Side-chain substitutions in a nanobody against the ATP synthase epsilon chain

The target was the bacterial ATP synthase epsilon chain, a small subunit of the enzyme's central stalk. Its site consisted mostly of beta strands and their adjoining loops, with both nonpolar and polar side chains exposed.

Target sequence: MAAYQCDIVTPEAQLYSSEAEMVVVPGVEGEMGFLKGHEPLVSALADGDVRIKNPGSDEVTHIVVQGGYVQVSGHKVIILADRAKAKADIDVADAKAKLADVEAKLAGMSAEEAAKTTLPADKAWYEVLVKVAQAA

Starting nanobody sequence: EVQLVESGGGLVQPGRSLTLSCAASGFTFSLYFMGWYRQAPGKQRELVAAILVSFTMQADSVKGRFTISRDNAKNSIYLQMNSLRPEDTALYYCARDYLGGNSGGDTYWGQGTQVTVSS

The two are predicted to dock like this:
Amino acid sequence: MAAYQCDIVTPEAQLYSSEAEMVVVPGVEGEMGFLKGHEPLVSALADGDVRIKNPGSDEVTHIVVQGGYVQVSGHKVIILADRAKAKADIDVADAKAKLADVEAKLAGMSAEEAAKTTLPADKAWYEVLVKVAQAA
Amino acid sequence: EVQLVESGGGLVQPGRSLTLSCAASGFTFSLYFMGWYRQAPGKQRELVAAILVSFTMQADSVKGRFTISRDNAKNSIYLQMNSLRPEDTALYYCARDYLGGNSGGDTYWGQGTQVTVSS
Repeated sequence: MAAYQCDIVTPEAQLYSSEAEMVVVPGVEGEMGFLKGHEPLVSALADGDVRIKNPGSDEVTHIVVQGGYVQVSGHKVIILADRAKAKADIDVADAKAKLADVEAKLAGMSAEEAAKTTLPADKAWYEVLVKVAQAA
Repeated sequence: EVQLVESGGGLVQPGRSLTLSCAASGFTFSLYFMGWYRQAPGKQRELVAAILVSFTMQADSVKGRFTISRDNAKNSIYLQMNSLRPEDTALYYCARDYLGGNSGGDTYWGQGTQVTVSS
């Protein structure tokens, strides 16, 4: 029942700012869960689903992230992600269409050419959006 | 005790550069989100740039002109300000853990350093 502050921020916007009872993040070495009072730490994030247990509710908020870091202190969890989107805001058909478009563009490129663009990161982003949106 | 001390402000002409420094103490520096914020007369305090590990972000108004960096060995963050404009005139603050709004039980601020851009 103890709650603490959870913020999720990208370079473009703050996407989430509310109290949480528990936050689960997709760390690069595996999922990590945080409760109030956790020791300070910083960890890199993999692409995936951040799950936030809201105070006084069985509901879980889902925020998809790509890249970035989590900073944990005893009173706050801050997630700084390169990209983020609430699961509730994902248009699956749009995400699939954008994924197909990026895949078509990549098919015409060498790996060396692709590495000079945002297309590999774009592909990974739409892939994780589709994956999380279709999960039960 | 958490302490943040800004330096490097001054009076400069438009188009010139300045580097601000913030020396931090009283906490494990490498584990915390740090940022530069500014407040012009009659305006609200706003984010300029922030950094955690290698993640950085910047306000749209300074993107391409200002660069934040950190040196964990010196417990310091820096703001390189290039191509300064009169609208960059403000009191510049260093802060730990500030993201705006009412989130700030653990937020710590420096005293600020004045930057004035005037011909």

All structures and binding changes described here were computational predictions, not observations. Residues were numbered sequentially along each chain, without an antibody numbering scheme. Each trial made one substitution in a binding loop (CDR1, CDR2 or CDR3) of the running best and was compared with that design.

Trial 1 made F55Y in CDR2 of the starting design, where Phe55 lay against the target's Pro11, Tyr69, Leu80 and Ala81. The variant was far inferior by the score. It could not be placed reliably on the target. Since tyrosine adds only a hydroxyl, this largely nonpolar pocket may have lacked room or a hydrogen-bond partner for it.

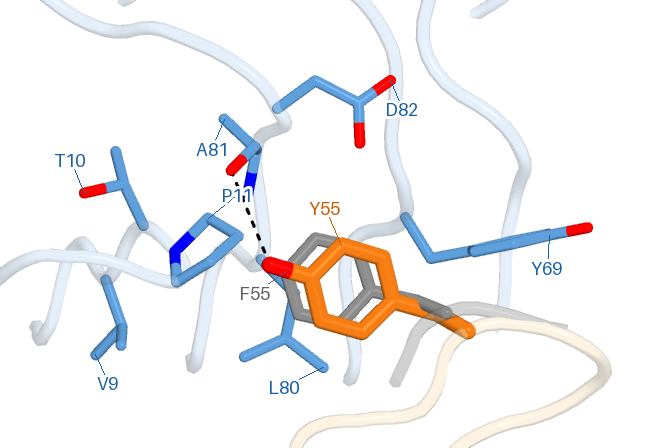
F55Y is shown with the old side chain in gray, the new in orange, and target residues including Pro11, Tyr69 and Leu80 in blue. Here and below, any dashes link polar atoms that lie close in one sampled model; a bond that most other predictions lack is treated as absent in the text.

Trial 2, L31Y, replaced a CDR1 leucine that touched the target's Pro40 and Val42. By the score, tyrosine was inferior. No dependable pose emerged, so a poor fit of the larger ring was only a possible explanation.

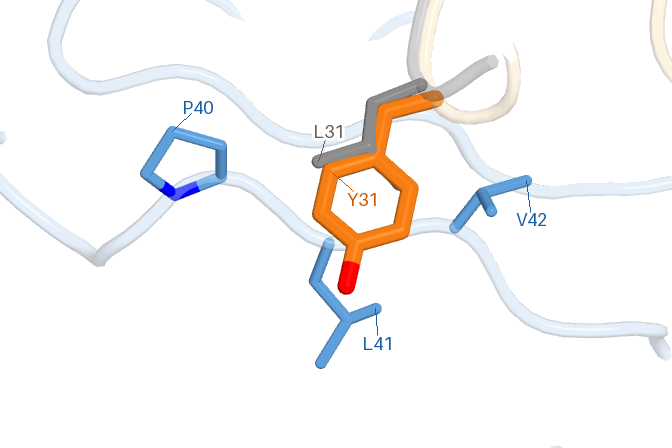
L31Y is shown beside target Pro40, Leu41 and Val42.

In trial 3, L31W put tryptophan in place of the same leucine, next to target Pro40 and Val42. This too was inferior by the score. The binding geometry was again uncertain, but the two results suggested that the spot did not readily accommodate aromatic bulk.

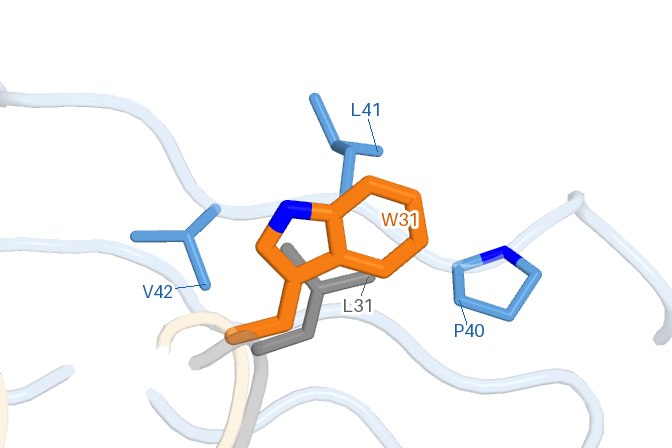
Target Pro40, Leu41 and Val42 are drawn around L31W.

Trial 4 made F33L in CDR1. Phe33 had touched target Leu80 and formed a backbone hydrogen bond to target Gln71. Leucine was superior by the score and was carried forward. It exchanged those contacts for packing against target Ile78. Elsewhere, binder Phe55 gained target Gly68 and Asp82, and binder Val53 gained target Val42, while binder Leu31 and Leu99 lost target Val42 and Asp7, respectively. The smaller side chain may have let CDR2 settle more closely.

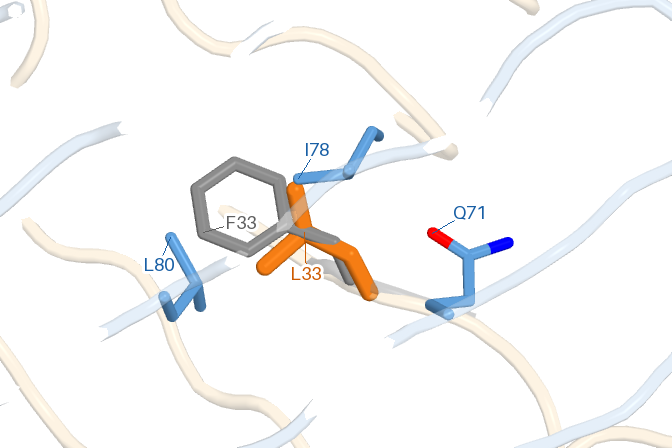
F33L appears with target Gln71, Ile78 and Leu80.

Trial 5 tested L52I at a CDR2 leucine surrounded by the target's Val42, Tyr69, Gln71 and Leu80. The result was greatly inferior by the score, and its pose was unresolved. Isoleucine has the same volume as leucine but branches nearer the backbone, so shape probably mattered here as well as hydrophobicity.

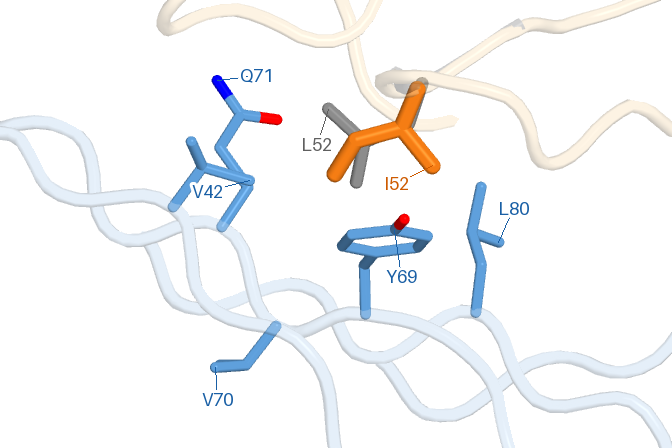
L52I is shown among target Val42, Tyr69, Gln71 and Leu80.

Trial 6, F55A, removed the binder ring that now contacted target Pro11, Gly68, Tyr69, Leu80, Ala81 and Asp82. Alanine was inferior by the score, and by a wide margin. No trustworthy complex was obtained. A methyl group presumably left the pocket underfilled, which together with F55Y suggested a need for a large, wholly nonpolar side chain.

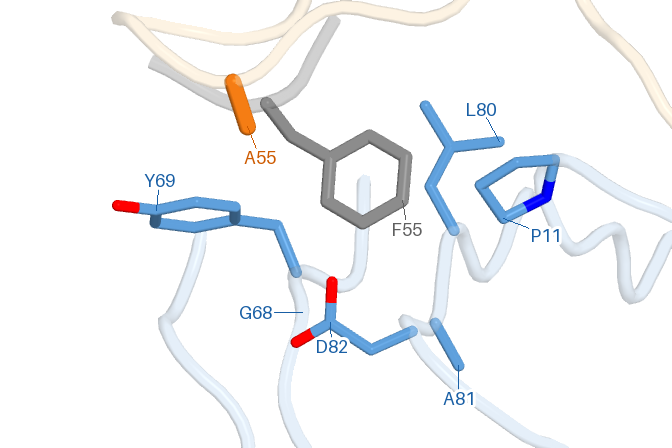
F55A is laid onto the earlier pose, near target Pro11, Tyr69, Leu80 and Asp82.

In trial 7, M57L changed a CDR2 methionine resting on the target's Val9 and Pro11. This variant was superior by the score and became the running best, with F33L retained. Leu57 kept both contacts and added target Leu80. Target Val42 meanwhile regained binder Leu31 and lost binder Leu52 and Val53. The branched, less flexible leucine probably filled this nonpolar patch more effectively.

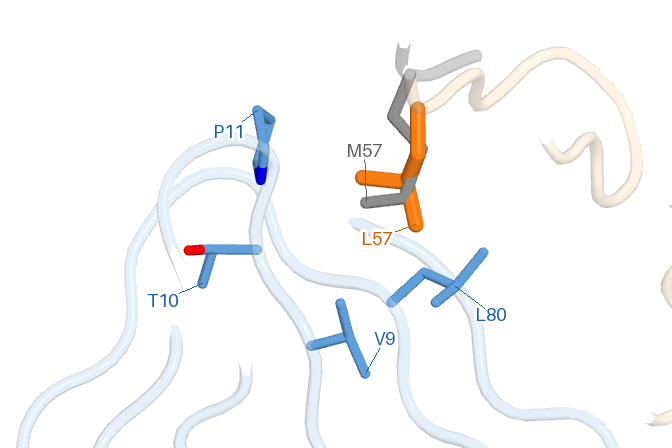
M57L appears beside target Val9, Pro11 and Leu80.

Trial 8 made D97I in CDR3, where Asp97 had a hydrogen bond to target Gln71 and a backbone hydrogen bond to target Lys76. By the score, the substitution was far inferior. The binder's placement became uncertain. A bulky, beta-branched side chain may have crowded target Gln71 or distorted the base of the loop.

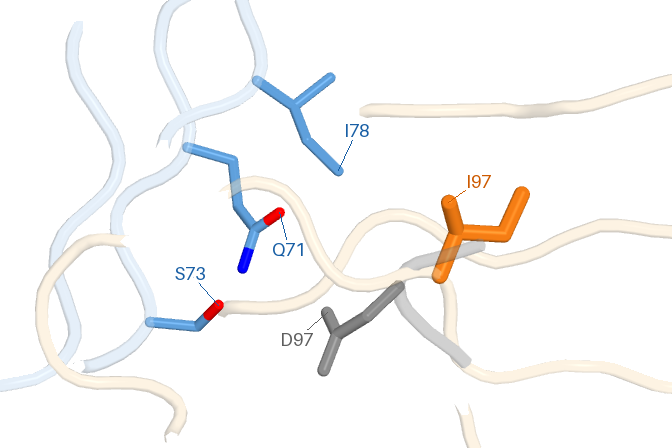
D97I is superimposed on the earlier pose, with target Gln71, Ser73 and Ile78.

Trial 9, V53S, altered a CDR2 valine that leaned on target Tyr69. Serine proved inferior by the score. It still touched that tyrosine, and binder Leu52 regained target Val42, but binder Leu57 lost target Leu80. A small polar group probably covered the aromatic ring less well than valine did.

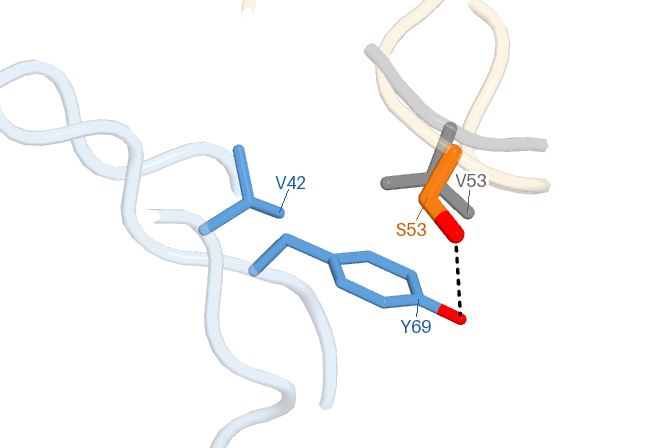
V53S is shown with target Val42 and Tyr69.

Trial 10 used L57V to shorten the binder side chain that spanned target Val9, Pro11 and Leu80. The variant was inferior to the running best by the score. Of those partners, Val57 kept only Pro11, although binder Leu99 picked up target Ile78. Valine apparently lacked the reach of methionine and leucine.

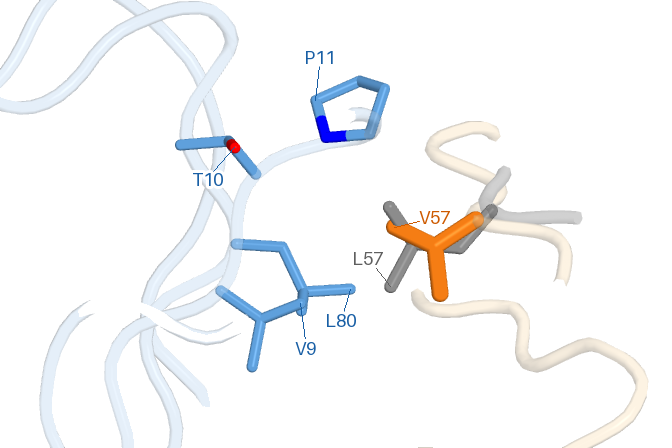
Target Val9, Pro11 and Leu80 are drawn around L57V.

In trial 11, L31S replaced the binder leucine lying on target Pro40 and Val42. Serine was greatly inferior by the score. It only grazed target Val42 and Gln71. Binder Leu52 gained contact with target Val42, and binder Asp106 a hydrogen bond to target His75, but these evidently did not compensate. Taken with the aromatic variants, this pointed to a medium-sized nonpolar side chain at position 31.

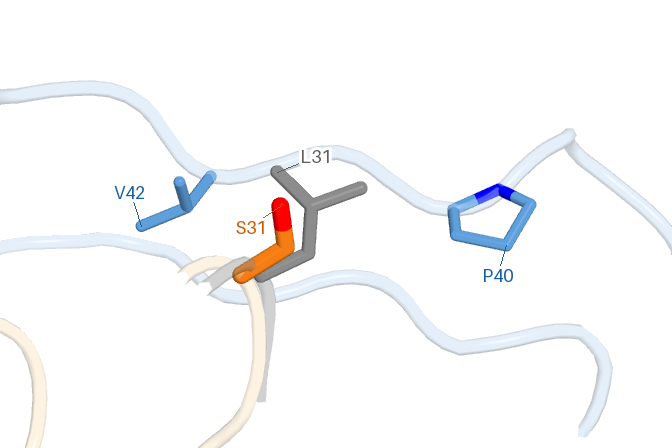
L31S appears next to target Pro40 and Val42.

Trial 12, D97G, removed the side chain of the binder aspartate that hydrogen-bonded to target Gln71 and, through backbone, to target Lys76. Glycine was superior by the score and joined F33L and M57L in the running best. Gly97 had no persistent target contact of its own. However, binder Leu33 formed a backbone hydrogen bond to target Gln71, binder Leu52 met target Val42, and binder Tyr98 met target Asp7. Extra room or backbone freedom probably let these residues fit better, an interpretation consistent with the isoleucine result.

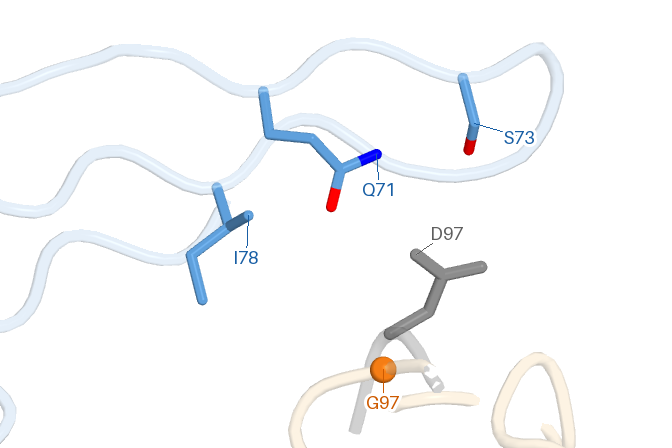
D97G is shown near target Gln71, Ser73 and Ile78.

Trial 13 made Y98F in CDR3. Tyr98 packed against the target's Asp7, Val9 and Ile78, with a hydrogen bond to its Gln14 and a backbone hydrogen bond to its Lys76. By the score, phenylalanine was inferior. Only the contacts with target Val9 and Lys76 survived at this position. Binder Leu33 also lost its bond to target Gln71, and binder Leu57 lost target Leu80. The hydroxyl likely anchored the ring through target Gln14.

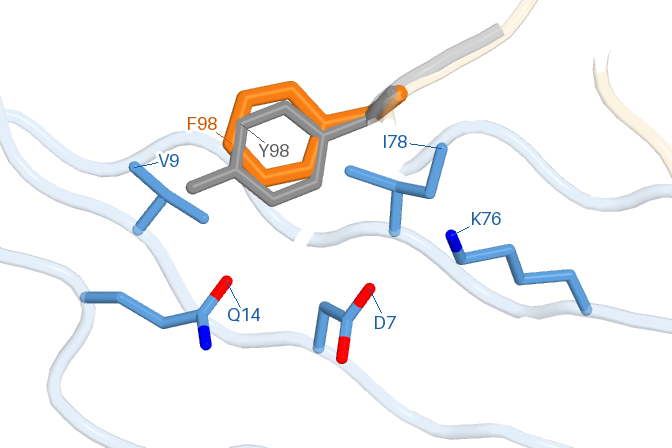
Y98F appears among target Asp7, Val9, Gln14, Lys76 and Ile78.

Trial 14, V53A, trimmed the binder valine touching target Tyr69. The variant was far inferior by the score and had no reliable pose. Lost packing may have contributed, although the contacts did not explain why alanine fared worse than serine.

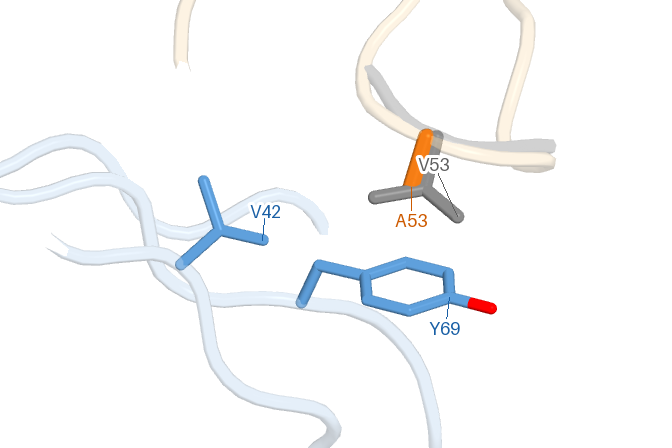
V53A is laid onto the earlier pose beside target Val42 and Tyr69.

In trial 15, S54Y replaced a CDR2 serine that hydrogen-bonded to target Tyr69. The score marked this substitution as greatly inferior. The complex could not be modelled with confidence, but the much larger side chain plausibly broke the short-range bond and crowded the loop.

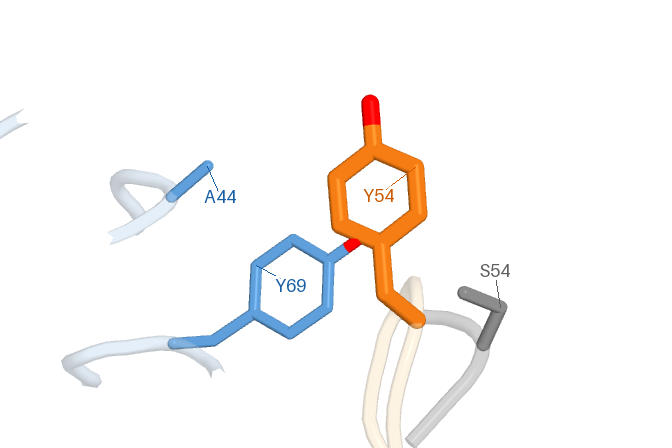
S54Y is superimposed on the earlier pose, with target Ala44 and Tyr69.

Trial 16 made S103N at a CDR3 serine that only brushed target Lys76. The two designs were about level by the score, and the running best was kept. Asn103 made the same glancing contact, while binder Leu57 lost target Leu80. This peripheral position probably contributed little with either side chain.

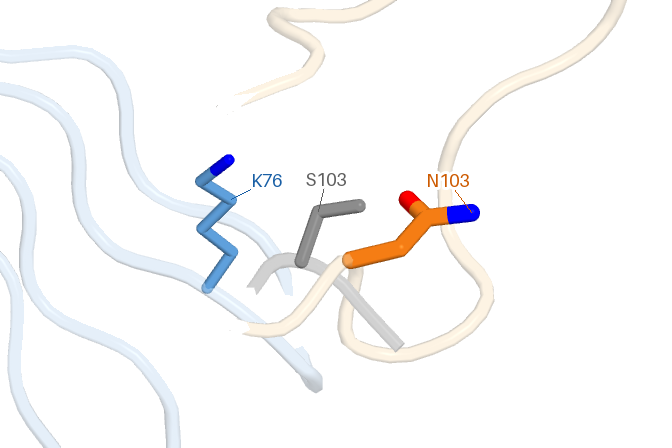
S103N is shown with target Lys76.

Trial 17, V53Q, exchanged the binder valine on target Tyr69 for a longer, polar residue. Glutamine was far inferior by the score. The binder adopted a different pose, in which Gln53 hydrogen-bonded to the backbone of target Thr10 and Pro11 and rested against that proline. New hydrogen bonds thus did not ensure improvement. Along with serine and alanine, the result suggested that valine's compact nonpolar branch suited the original arrangement.

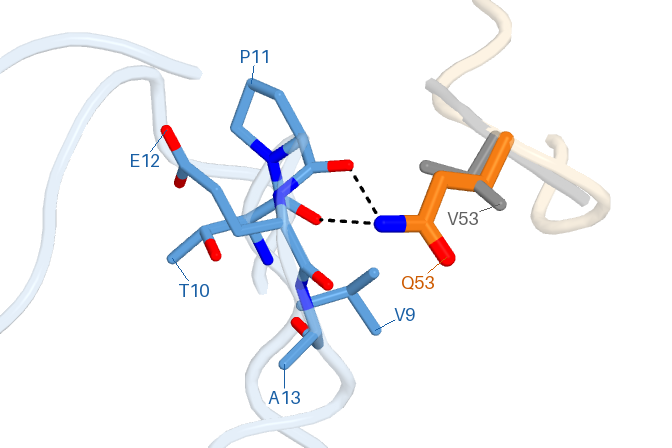
V53Q is shown near target Thr10, Pro11 and Glu12, with the old binder laid onto the new pose.

Trial 18 tested N102S at a CDR3 asparagine in faint contact with target Gln5 and Ser17. The score was essentially unchanged, and the substitution was not carried forward. Ser102 lightly touched target Lys76. Binder Leu33 lost its bond to target Gln71 and binder Leu57 lost target Leu80, which suggested that neither contact alone explained the earlier gains.

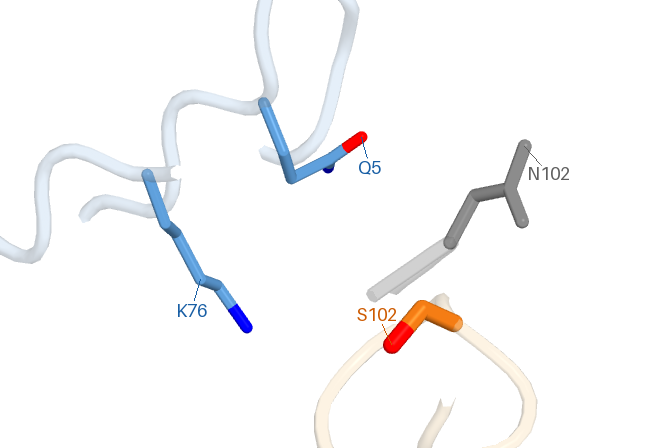
N102S appears with target Gln5 and Lys76.

The overall best design combined F33L, M57L and D97G. It was far superior to the start by the score, and its interface was predicted with confidence.

Final nanobody sequence: EVQLVESGGGLVQPGRSLTLSCAASGFTFSLYLMGWYRQAPGKQRELVAAILVSFTLQADSVKGRFTISRDNAKNSIYLQMNSLRPEDTALYYCARGYLGGNSGGDTYWGQGTQVTVSS

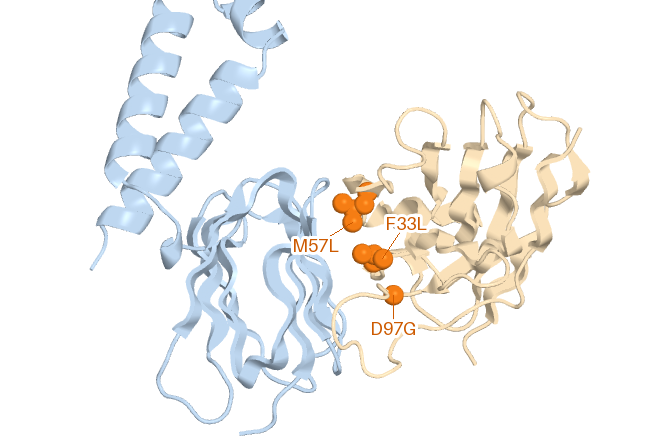
The whole final complex is shown with the target in pale blue, the binder in pale orange, and side chains differing from the start as orange spheres.

The predictions favored a binder that covered the target's Val9, Pro11, Val42, Tyr69 and Leu80 with closely fitted nonpolar side chains. CDR2 carried much of this interface, with leucines at 52 and 57, valine at 53 and phenylalanine at 55, supported by a small hydrogen-bonding serine at 54. In CDR1, leucine was preferred at 31, against target Pro40 and Val42, and at 33, against target Ile78 and Leu80. In CDR3, the predictions favored glycine at 97 and a tyrosine at 98 able to bond to target Gln14, whereas 102 and 103 tolerated the small polar exchanges tried.

For predicted binding, the changes to avoid were added bulk at binder positions 31, 54 and 97, smaller or more polar side chains at 31, 53 and 55, beta-branching at 52 and 57, and loss of the hydroxyl at 98.